Q: The target is a bacterial phosphoglycolate phosphatase.

Target sequence: MKRLSGWAVFDLDGTLVDTLDEITAALNRVLIRHRRKVLGREEVRDLVGHGPNTLLERAWSRTGLAAKRGEATELADEYSTEYERNPAGMSRPYPGVGAGLQRLQQLGWKMGVCTNKHGEAARELIRELGWDSWIRVIVSGDETFRKPDPRPLWMALRRLGAVPGRHLFIGDSEVDLLTAQRAGVEAVFLGHGYGQAGGFQVRSFLDPVDFFRWMAQSGPRVVVKRGARRA

Starting minibinder: SDDDGLSDEEKEEKVKALQMAAFLVILKFLKMAEEGKPLSDEDKEEIRDMIETLEKQAKKAPPSAAESFNYAVKILKEFLQ

The two are predicted to dock like this:
Amino acid sequence: MKRLSGWAVFDLDGTLVDTLDEITAALNRVLIRHRRKVLGREEVRDLVGHGPNTLLERAWSRTGLAAKRGEATELADEYSTEYERNPAGMSRPYPGVGAGLQRLQQLGWKMGVCTNKHGEAARELIRELGWDSWIRVIVSGDETFRKPDPRPLWMALRRLGAVPGRHLFIGDSEVDLLTAQRAGVEAVFLGHGYGQAGGFQVRSFLDPVDFFRWMAQSGPRVVVKRGARRA
Amino acid sequence: SDDDGLSDEEKEEKVKALQMAAFLVILKFLKMAEEGKPLSDEDKEEIRDMIETLEKQAKKAPPSAAESFNYAVKILKEFLQ
Repeated sequence: MKRLSGWAVFDLDGTLVDTLDEITAALNRVLIRHRRKVLGREEVRDLVGHGPNTLLERAWSRTGLAAKRGEATELADEYSTEYERNPAGMSRPYPGVGAGLQRLQQLGWKMGVCTNKHGEAARELIRELGWDSWIRVIVSGDETFRKPDPRPLWMALRRLGAVPGRHLFIGDSEVDLLTAQRAGVEAVFLGHGYGQAGGFQVRSFLDPVDFFRWMAQSGPRVVVKRGARRA
Repeated sequence: SDDDGLSDEEKEEKVKALQMAAFLVILKFLKMAEEGKPLSDEDKEEIRDMIETLEKQAKKAPPSAAESFNYAVKILKEFLQ
């Protein structure tokens, strides 16, 4: 039986792991230190996905005077330190994700993460969850380019050893879908997370279990049919 | 009139094939750049040939495919600088 090789790259926050409460806690510690009002979980949901600099820029604009040039970078560093130094233990995989990733690894999918999250936080989270043997590559917001630039996704696929075959990018926001479109990579949208599909027409799942079932049925062992373009 | 006699499915397959070819060329030269390796004349010709192909096909492509081709061209041109 001939099979296609399969590569799956995932976003992290809002896709594999619910990290919103932990992000909110770390962000609010920074806001309080700077004498700004705190933000609720749902307000912070609207701000995530573009990396810490954008998170802090948006949080500042929502709580007073906008950040000055260069200040957002300093605030993002402060936030990342708070996030890493004072973990609240609030992050949990979405139901079915751990078992789903294990199943895909057993089926031969090559898997990685492409995230705008700070890299040490992303690596630590994957390690704590015991996924570091399944998630072989992490490309993070520490890289020169961030989503929706396509280069982080291409880099993740290169580091996974991608060759001709099936390539997917799975995420929960328009940032992910635009990244995939720009990269020329098939996208999957997961609707349980923090963002929206926007105007993209894309394969979508609300429940992660349904997504992983679909992936397992599609598998890297799918036989390529002769004449598939005509059915 | 750019009708090559190809079905819609055949046109889509050619777009995907070109996206993959461009992706693999970009991956090759991203690796070389990370390693600090200089481009040979043959490498530069490969990049120029891919740029030319992508630019020609972007003019005919649906908007989403054209966007991916144009981003690939942008990145490939950066390698030549």

A: All structures and outcomes here are computed predictions, untested by experiment.

Q: The first round puts histidine in place of the binder's Ser64, which rests against the target's Gln181 from helix 3. What happens?

A: Computed binding stays about the same. Histidine meets the same glutamine, apparently adding little, while the binder's Leu30 loses touch with the target's Met155. The starting design remains the running best.

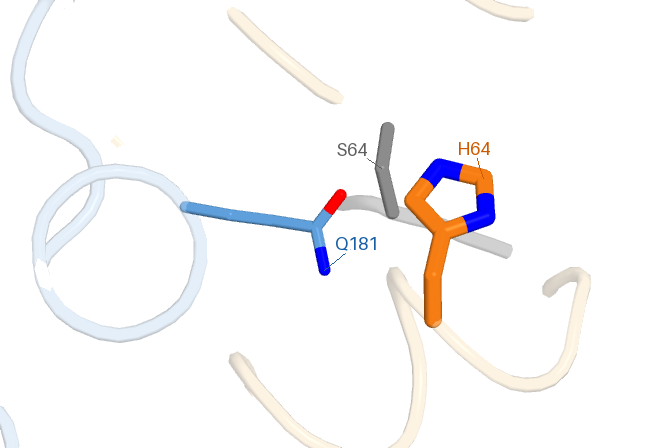
Histidine in place of Ser64 beside the target's Gln181, with the old side chain gray, the new one orange and target residues blue. In every panel, a dashed line is a polar contact in that particular model; the text goes by what most predictions agree on, which may be fewer bonds.

Q: The binder's Lys74, also on helix 3, sits near a like charge, the target's Arg151. What about tyrosine in its place?

A: Predicted affinity is essentially unchanged, so the edit is not kept. Tyrosine lies against Arg151 and removes the pairing of positive charges, which suggests that this repulsion costs little.

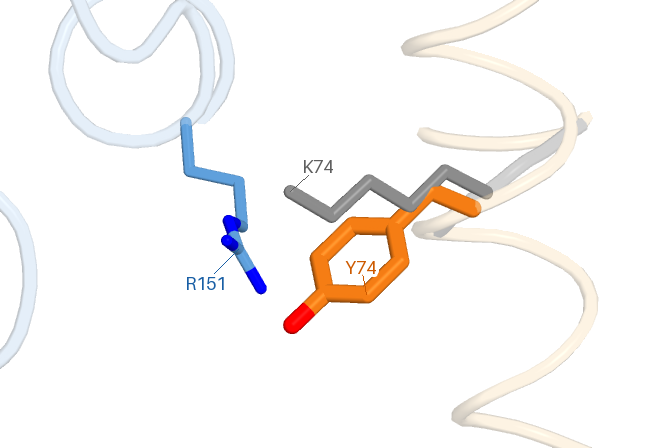
Tyrosine in place of Lys74, with the target's Arg151.

Q: And phenylalanine in place of Leu24, which touches the target's Pro164 from the binder's helix 1?

A: Computed binding holds level, and leucine stays. The ring reaches the target's Val163 and His167 as well as Pro164, while the binder's Leu30 parts from the target's Met155. Touching more residues need not make a better fit.

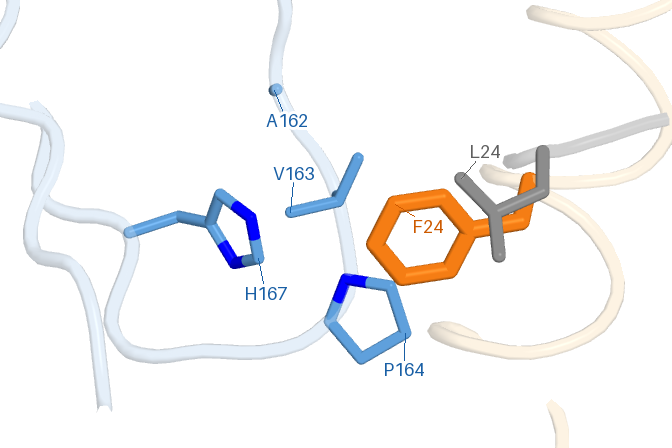
Phenylalanine in place of Leu24, with the target's Val163, Pro164 and His167.

Q: This round pairs methionine in place of Leu30 with glycine in place of Lys31. On helix 1, the leucine contacts the target's Met155 and the lysine its Arg158. How does the pair fare?

A: Computed binding goes up, and both edits enter the running best. Methionine spans the target's Trp154 and Met155, while glycine only grazes Arg158. The flexible methionine may suit that hydrophobic patch, and losing lysine may relieve crowding and repulsion beside the arginine, but the credit cannot be divided.

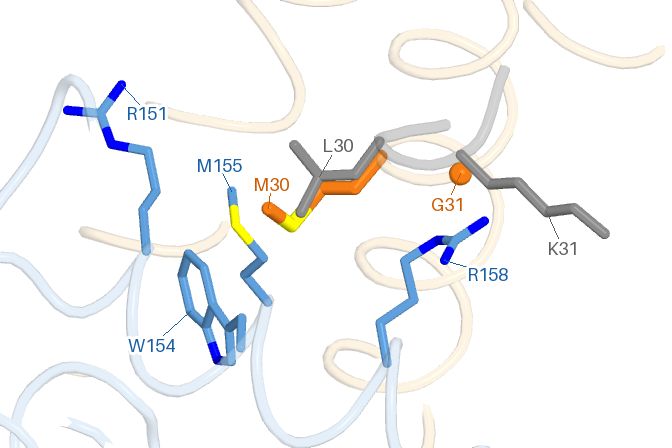
Methionine in place of Leu30 and glycine in place of Lys31, with the target's Trp154, Met155 and Arg158.

Q: On helix 3, the binder's Tyr71 lies against the target's Pro150 and Arg182 and hydrogen-bonds to that arginine. What does histidine do in its place?

A: Predicted affinity hardly moves, so tyrosine stays. Histidine preserves the packing and the hydrogen bond, suggesting that either polar aromatic ring can serve.

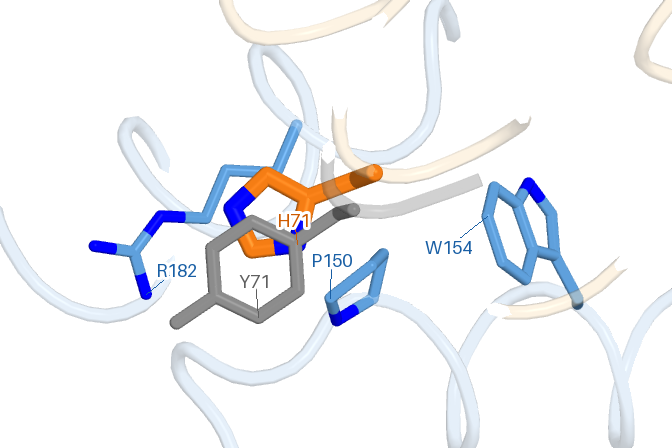
Histidine in place of Tyr71, with the target's Pro150, Trp154 and Arg182.

Q: What about methionine in place of Glu35 together with aspartate in place of Ser68? The glutamate, on helix 1, has no lasting target contact, and the serine, on helix 3, brushes the target's Gln181, Arg182 and Gly184.

A: The pair is predicted to destabilize the complex greatly and is dropped. Methionine skims the target's Arg158, and aspartate presses against Gln181 with a hydrogen bond. The binder's Tyr71 gains a hydrogen bond to the target's Asp149, but the binder's Ser64 and Glu67 lose their packing against Gln181 and Arg182, respectively. Partly burying a charge at position 68 may be costly, though neither edit is tested alone.

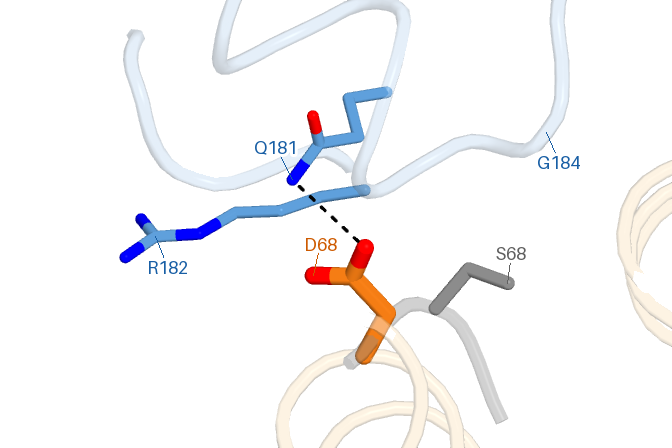
Aspartate in place of Ser68, with the target's Gln181, Arg182 and Gly184.

Q: The binder's Ala72, on helix 3, only just reaches the target's Trp154. What comes of leucine in its place?

A: Computed binding goes down sharply, so alanine stays. Leucine makes fuller contact with Trp154, and the binder's Ser68 hydrogen-bonds to the backbone of the target's Gln181, while the binder's Ser64 leaves that glutamine. The extra bulk may wedge helix 3 out of its preferred seat.

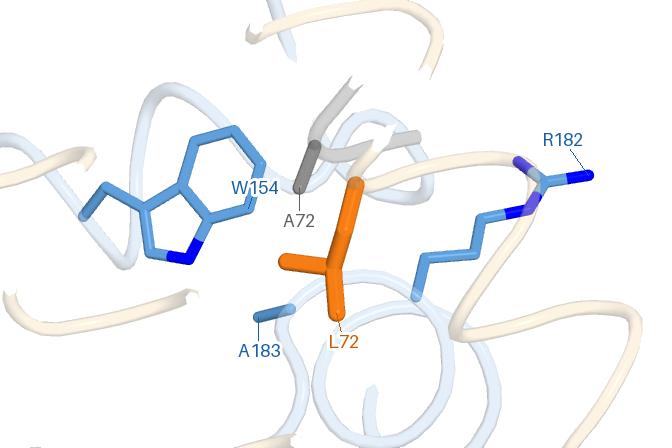
Leucine in place of Ala72, with the target's Trp154, Arg182 and Ala183.

Q: The next round has lysine in place of Leu24 and arginine in place of Glu35. In the running best, the leucine touches the target's Val163 and Pro164, and the glutamate has no regular partner. What is the result?

A: Predicted affinity falls, and neither edit is kept. Lysine retains only Pro164, arginine finds no stable contact, and the binder's Leu27 loses the target's Trp154. A charge beside the nonpolar loop residues is a plausible cause, although the arginine could contribute.

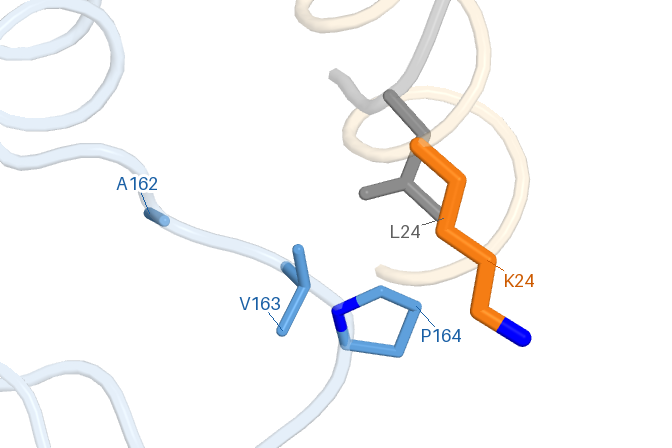
Lysine in place of Leu24, with the target's Ala162, Val163 and Pro164.

Q: How about isoleucine in place of the binder's Gly31, which scarcely meets the target's Arg158?

A: Predicted affinity falls steeply, and glycine stays. Isoleucine does settle against Arg158, but its branched side chain probably takes up room needed for helix 1 to approach closely.

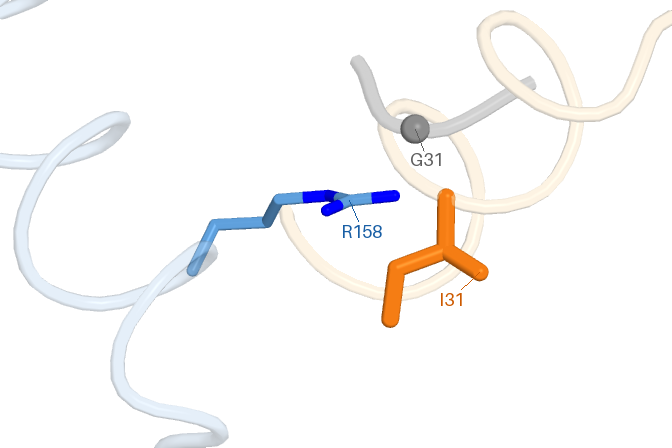
Isoleucine in place of Gly31, with the target's Arg158.

Q: And methionine in place of the binder's Leu24, which sits against the target's Val163 and Pro164?

A: This edit is predicted to stabilize the complex and joins the running best. Methionine touches the same residues, so the contacts alone do not explain the gain. Its unbranched, nonpolar chain may simply follow the loop's shape better.

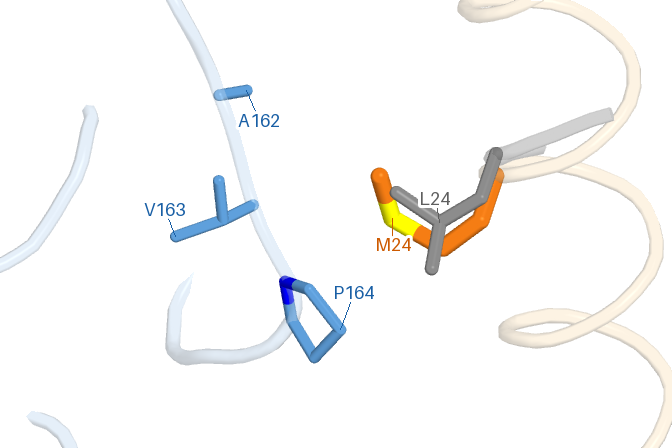
Methionine in place of Leu24, with the target's Ala162, Val163 and Pro164.

Q: Back at the binder's Gly31, in faint contact with the target's Arg158, what does asparagine do in its place?

A: Computed binding goes down by a wide margin, and the edit is discarded. Asparagine and the binder's Met30 both contact Arg158, and the binder's Gln19 reaches the target's Gly184. The binder's Leu27 trades the target's Trp154 for Ala162, and the binder's Glu34 loses its salt bridge to the target's Arg159. With polar and nonpolar replacements both faring badly, size looks like the problem.

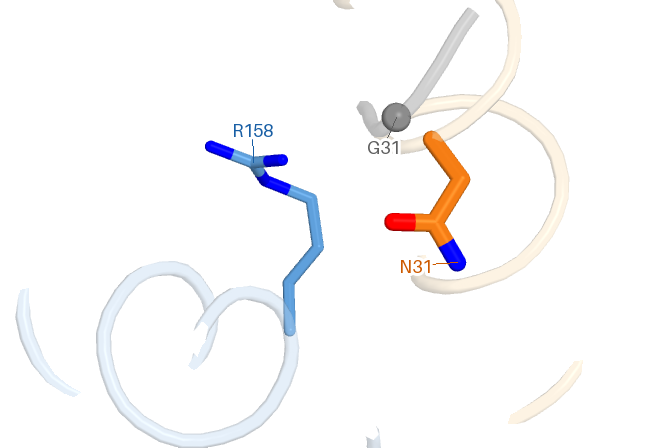
Asparagine in place of Gly31, with the target's Arg158.

Q: This round tries lysine alone in place of Met24, the binder residue now covering the target's Val163 and Pro164. What follows?

A: The edit is predicted to destabilize the complex, so methionine stays. Lysine makes no sustained target contact, probably because its charged tip favors water over this nonpolar surface.

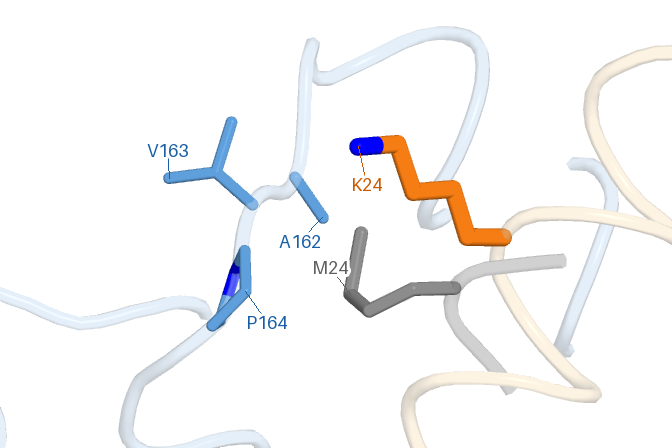
Lysine in place of Met24, with the target's Ala162, Val163 and Pro164.

Q: What of serine in place of Met24 plus glutamine in place of Tyr71? The methionine touches the target's Val163 and Pro164, and the tyrosine its Pro150 and Arg182.

A: Predicted affinity falls, leaving the running best as it is. Serine hydrogen-bonds to the target's Arg158, while glutamine touches Arg182 but lacks tyrosine's hydrogen bond and Pro150 contact. The binder shifts, bringing its Lys16, Met20 and Ile26 against the target's Pro164, Ala162 and Arg151, respectively. The binder's Phe23 leaves the target's Leu157 and His167, and the binder's Leu27 leaves the target's Trp154. Shrinking both side chains may let the helices slide, though neither edit can be singled out.

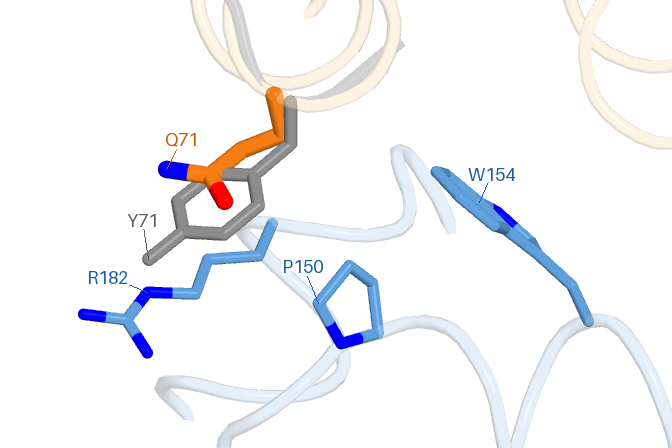
Glutamine in place of Tyr71, with the target's Pro150, Trp154 and Arg182.

Q: The binder's Glu34, on helix 1, forms salt bridges with the target's Arg158 and Arg159. How does leucine fare in its place?

A: Computed binding goes down, so glutamate is retained. Leucine contacts the target's Met155, and the binder's Glu35 takes up a salt bridge with Arg158. These apparently fail to replace a negative charge that reaches both arginines.

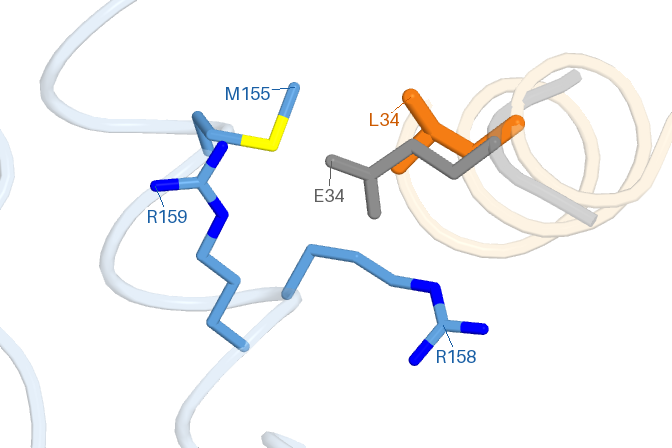
Leucine in place of Glu34, with the target's Met155, Arg158 and Arg159.

Q: What about arginine in place of Phe23, whose ring extends from helix 1 to the target's Trp154, Leu157 and His167?

A: Predicted affinity rises, making this the running best. Arginine hydrogen-bonds to the target's His167 and Gly184 backbone and lies along its Val185, while the binder's Gln19 also meets Gly184. The long side chain seems to reach polar partners that outweigh the lost aromatic packing.

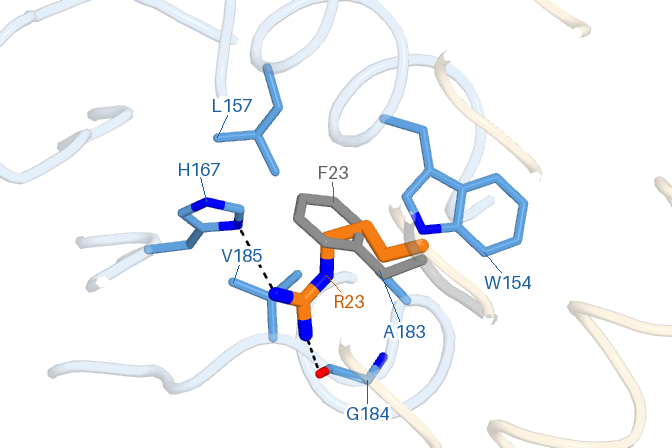
Arginine in place of Phe23, with the target's Trp154, Leu157, His167, Gly184 and Val185.

Q: On helix 3, the binder's Glu67 hydrogen-bonds to the target's Gln181 and lies against its Arg182 in a salt bridge. What does aspartate do in its place?

A: Computed binding is much the same, and glutamate stays. The shorter aspartate keeps the hydrogen bond but loses Arg182, and the binder's Met20 slips off the target's Pro164. This salt bridge appears to contribute little.

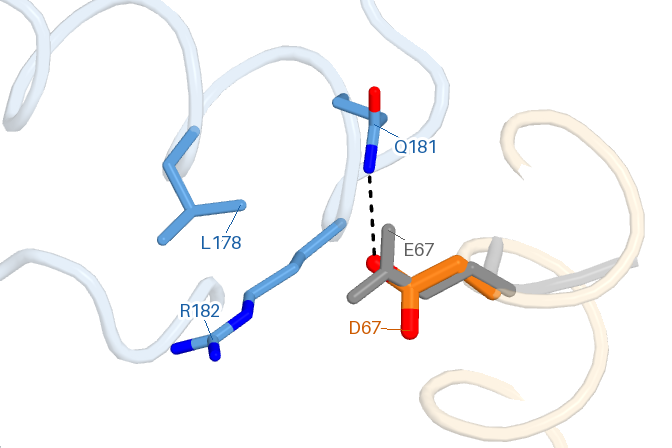
Aspartate in place of Glu67, with the target's Leu178, Gln181 and Arg182.

Q: Which design is best overall?

A: It has arginine in place of Phe23, methionine in place of both Leu24 and Leu30, and glycine in place of Lys31. Its predicted affinity is far above that of the start.

Final sequence: SDDDGLSDEEKEEKVKALQMAARMVILKFMGMAEEGKPLSDEDKEEIRDMIETLEKQAKKAPPSAAESFNYAVKILKEFLQ

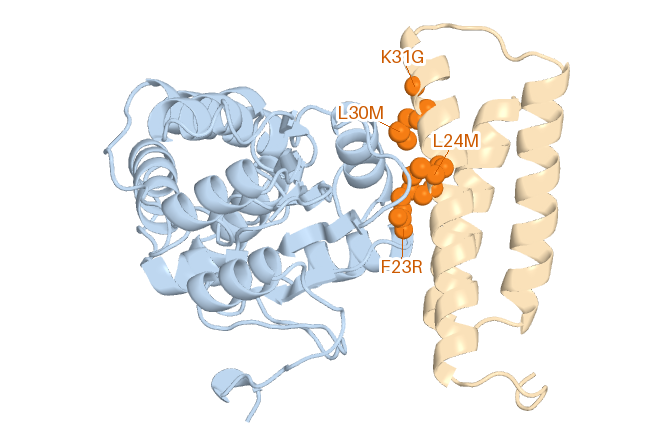
The whole final complex, with the target pale blue, the binder pale orange and side chains that differ from the start as orange spheres.

Q: What does this target want from a binder?

A: On helix 1, the predictions favor nonpolar side chains at positions 26, 27 and 30 around the target's Trp154, and methionines at 20 and 24 by its Pro164 loop. They prefer arginine at 23 for hydrogen bonds to the target's His167 and Gly184, glycine at 31, and glutamate at 34 facing the target's Arg158 and Arg159.

On helix 3, they favor a polar aromatic ring at 71 against the target's Pro150 and Arg182, and a small residue at 72. The binder's Ile75 and Glu78 engage the target's Arg151 but are never varied, while positions 64, 67 and 74 tolerate the alternatives tried.

The predictions argue against lysine at 24, added bulk at 31 or 72, losing the acid at 34 and, less certainly, aspartate at 68. Where a small binder residue only brushes this target, there may be no room for a larger one.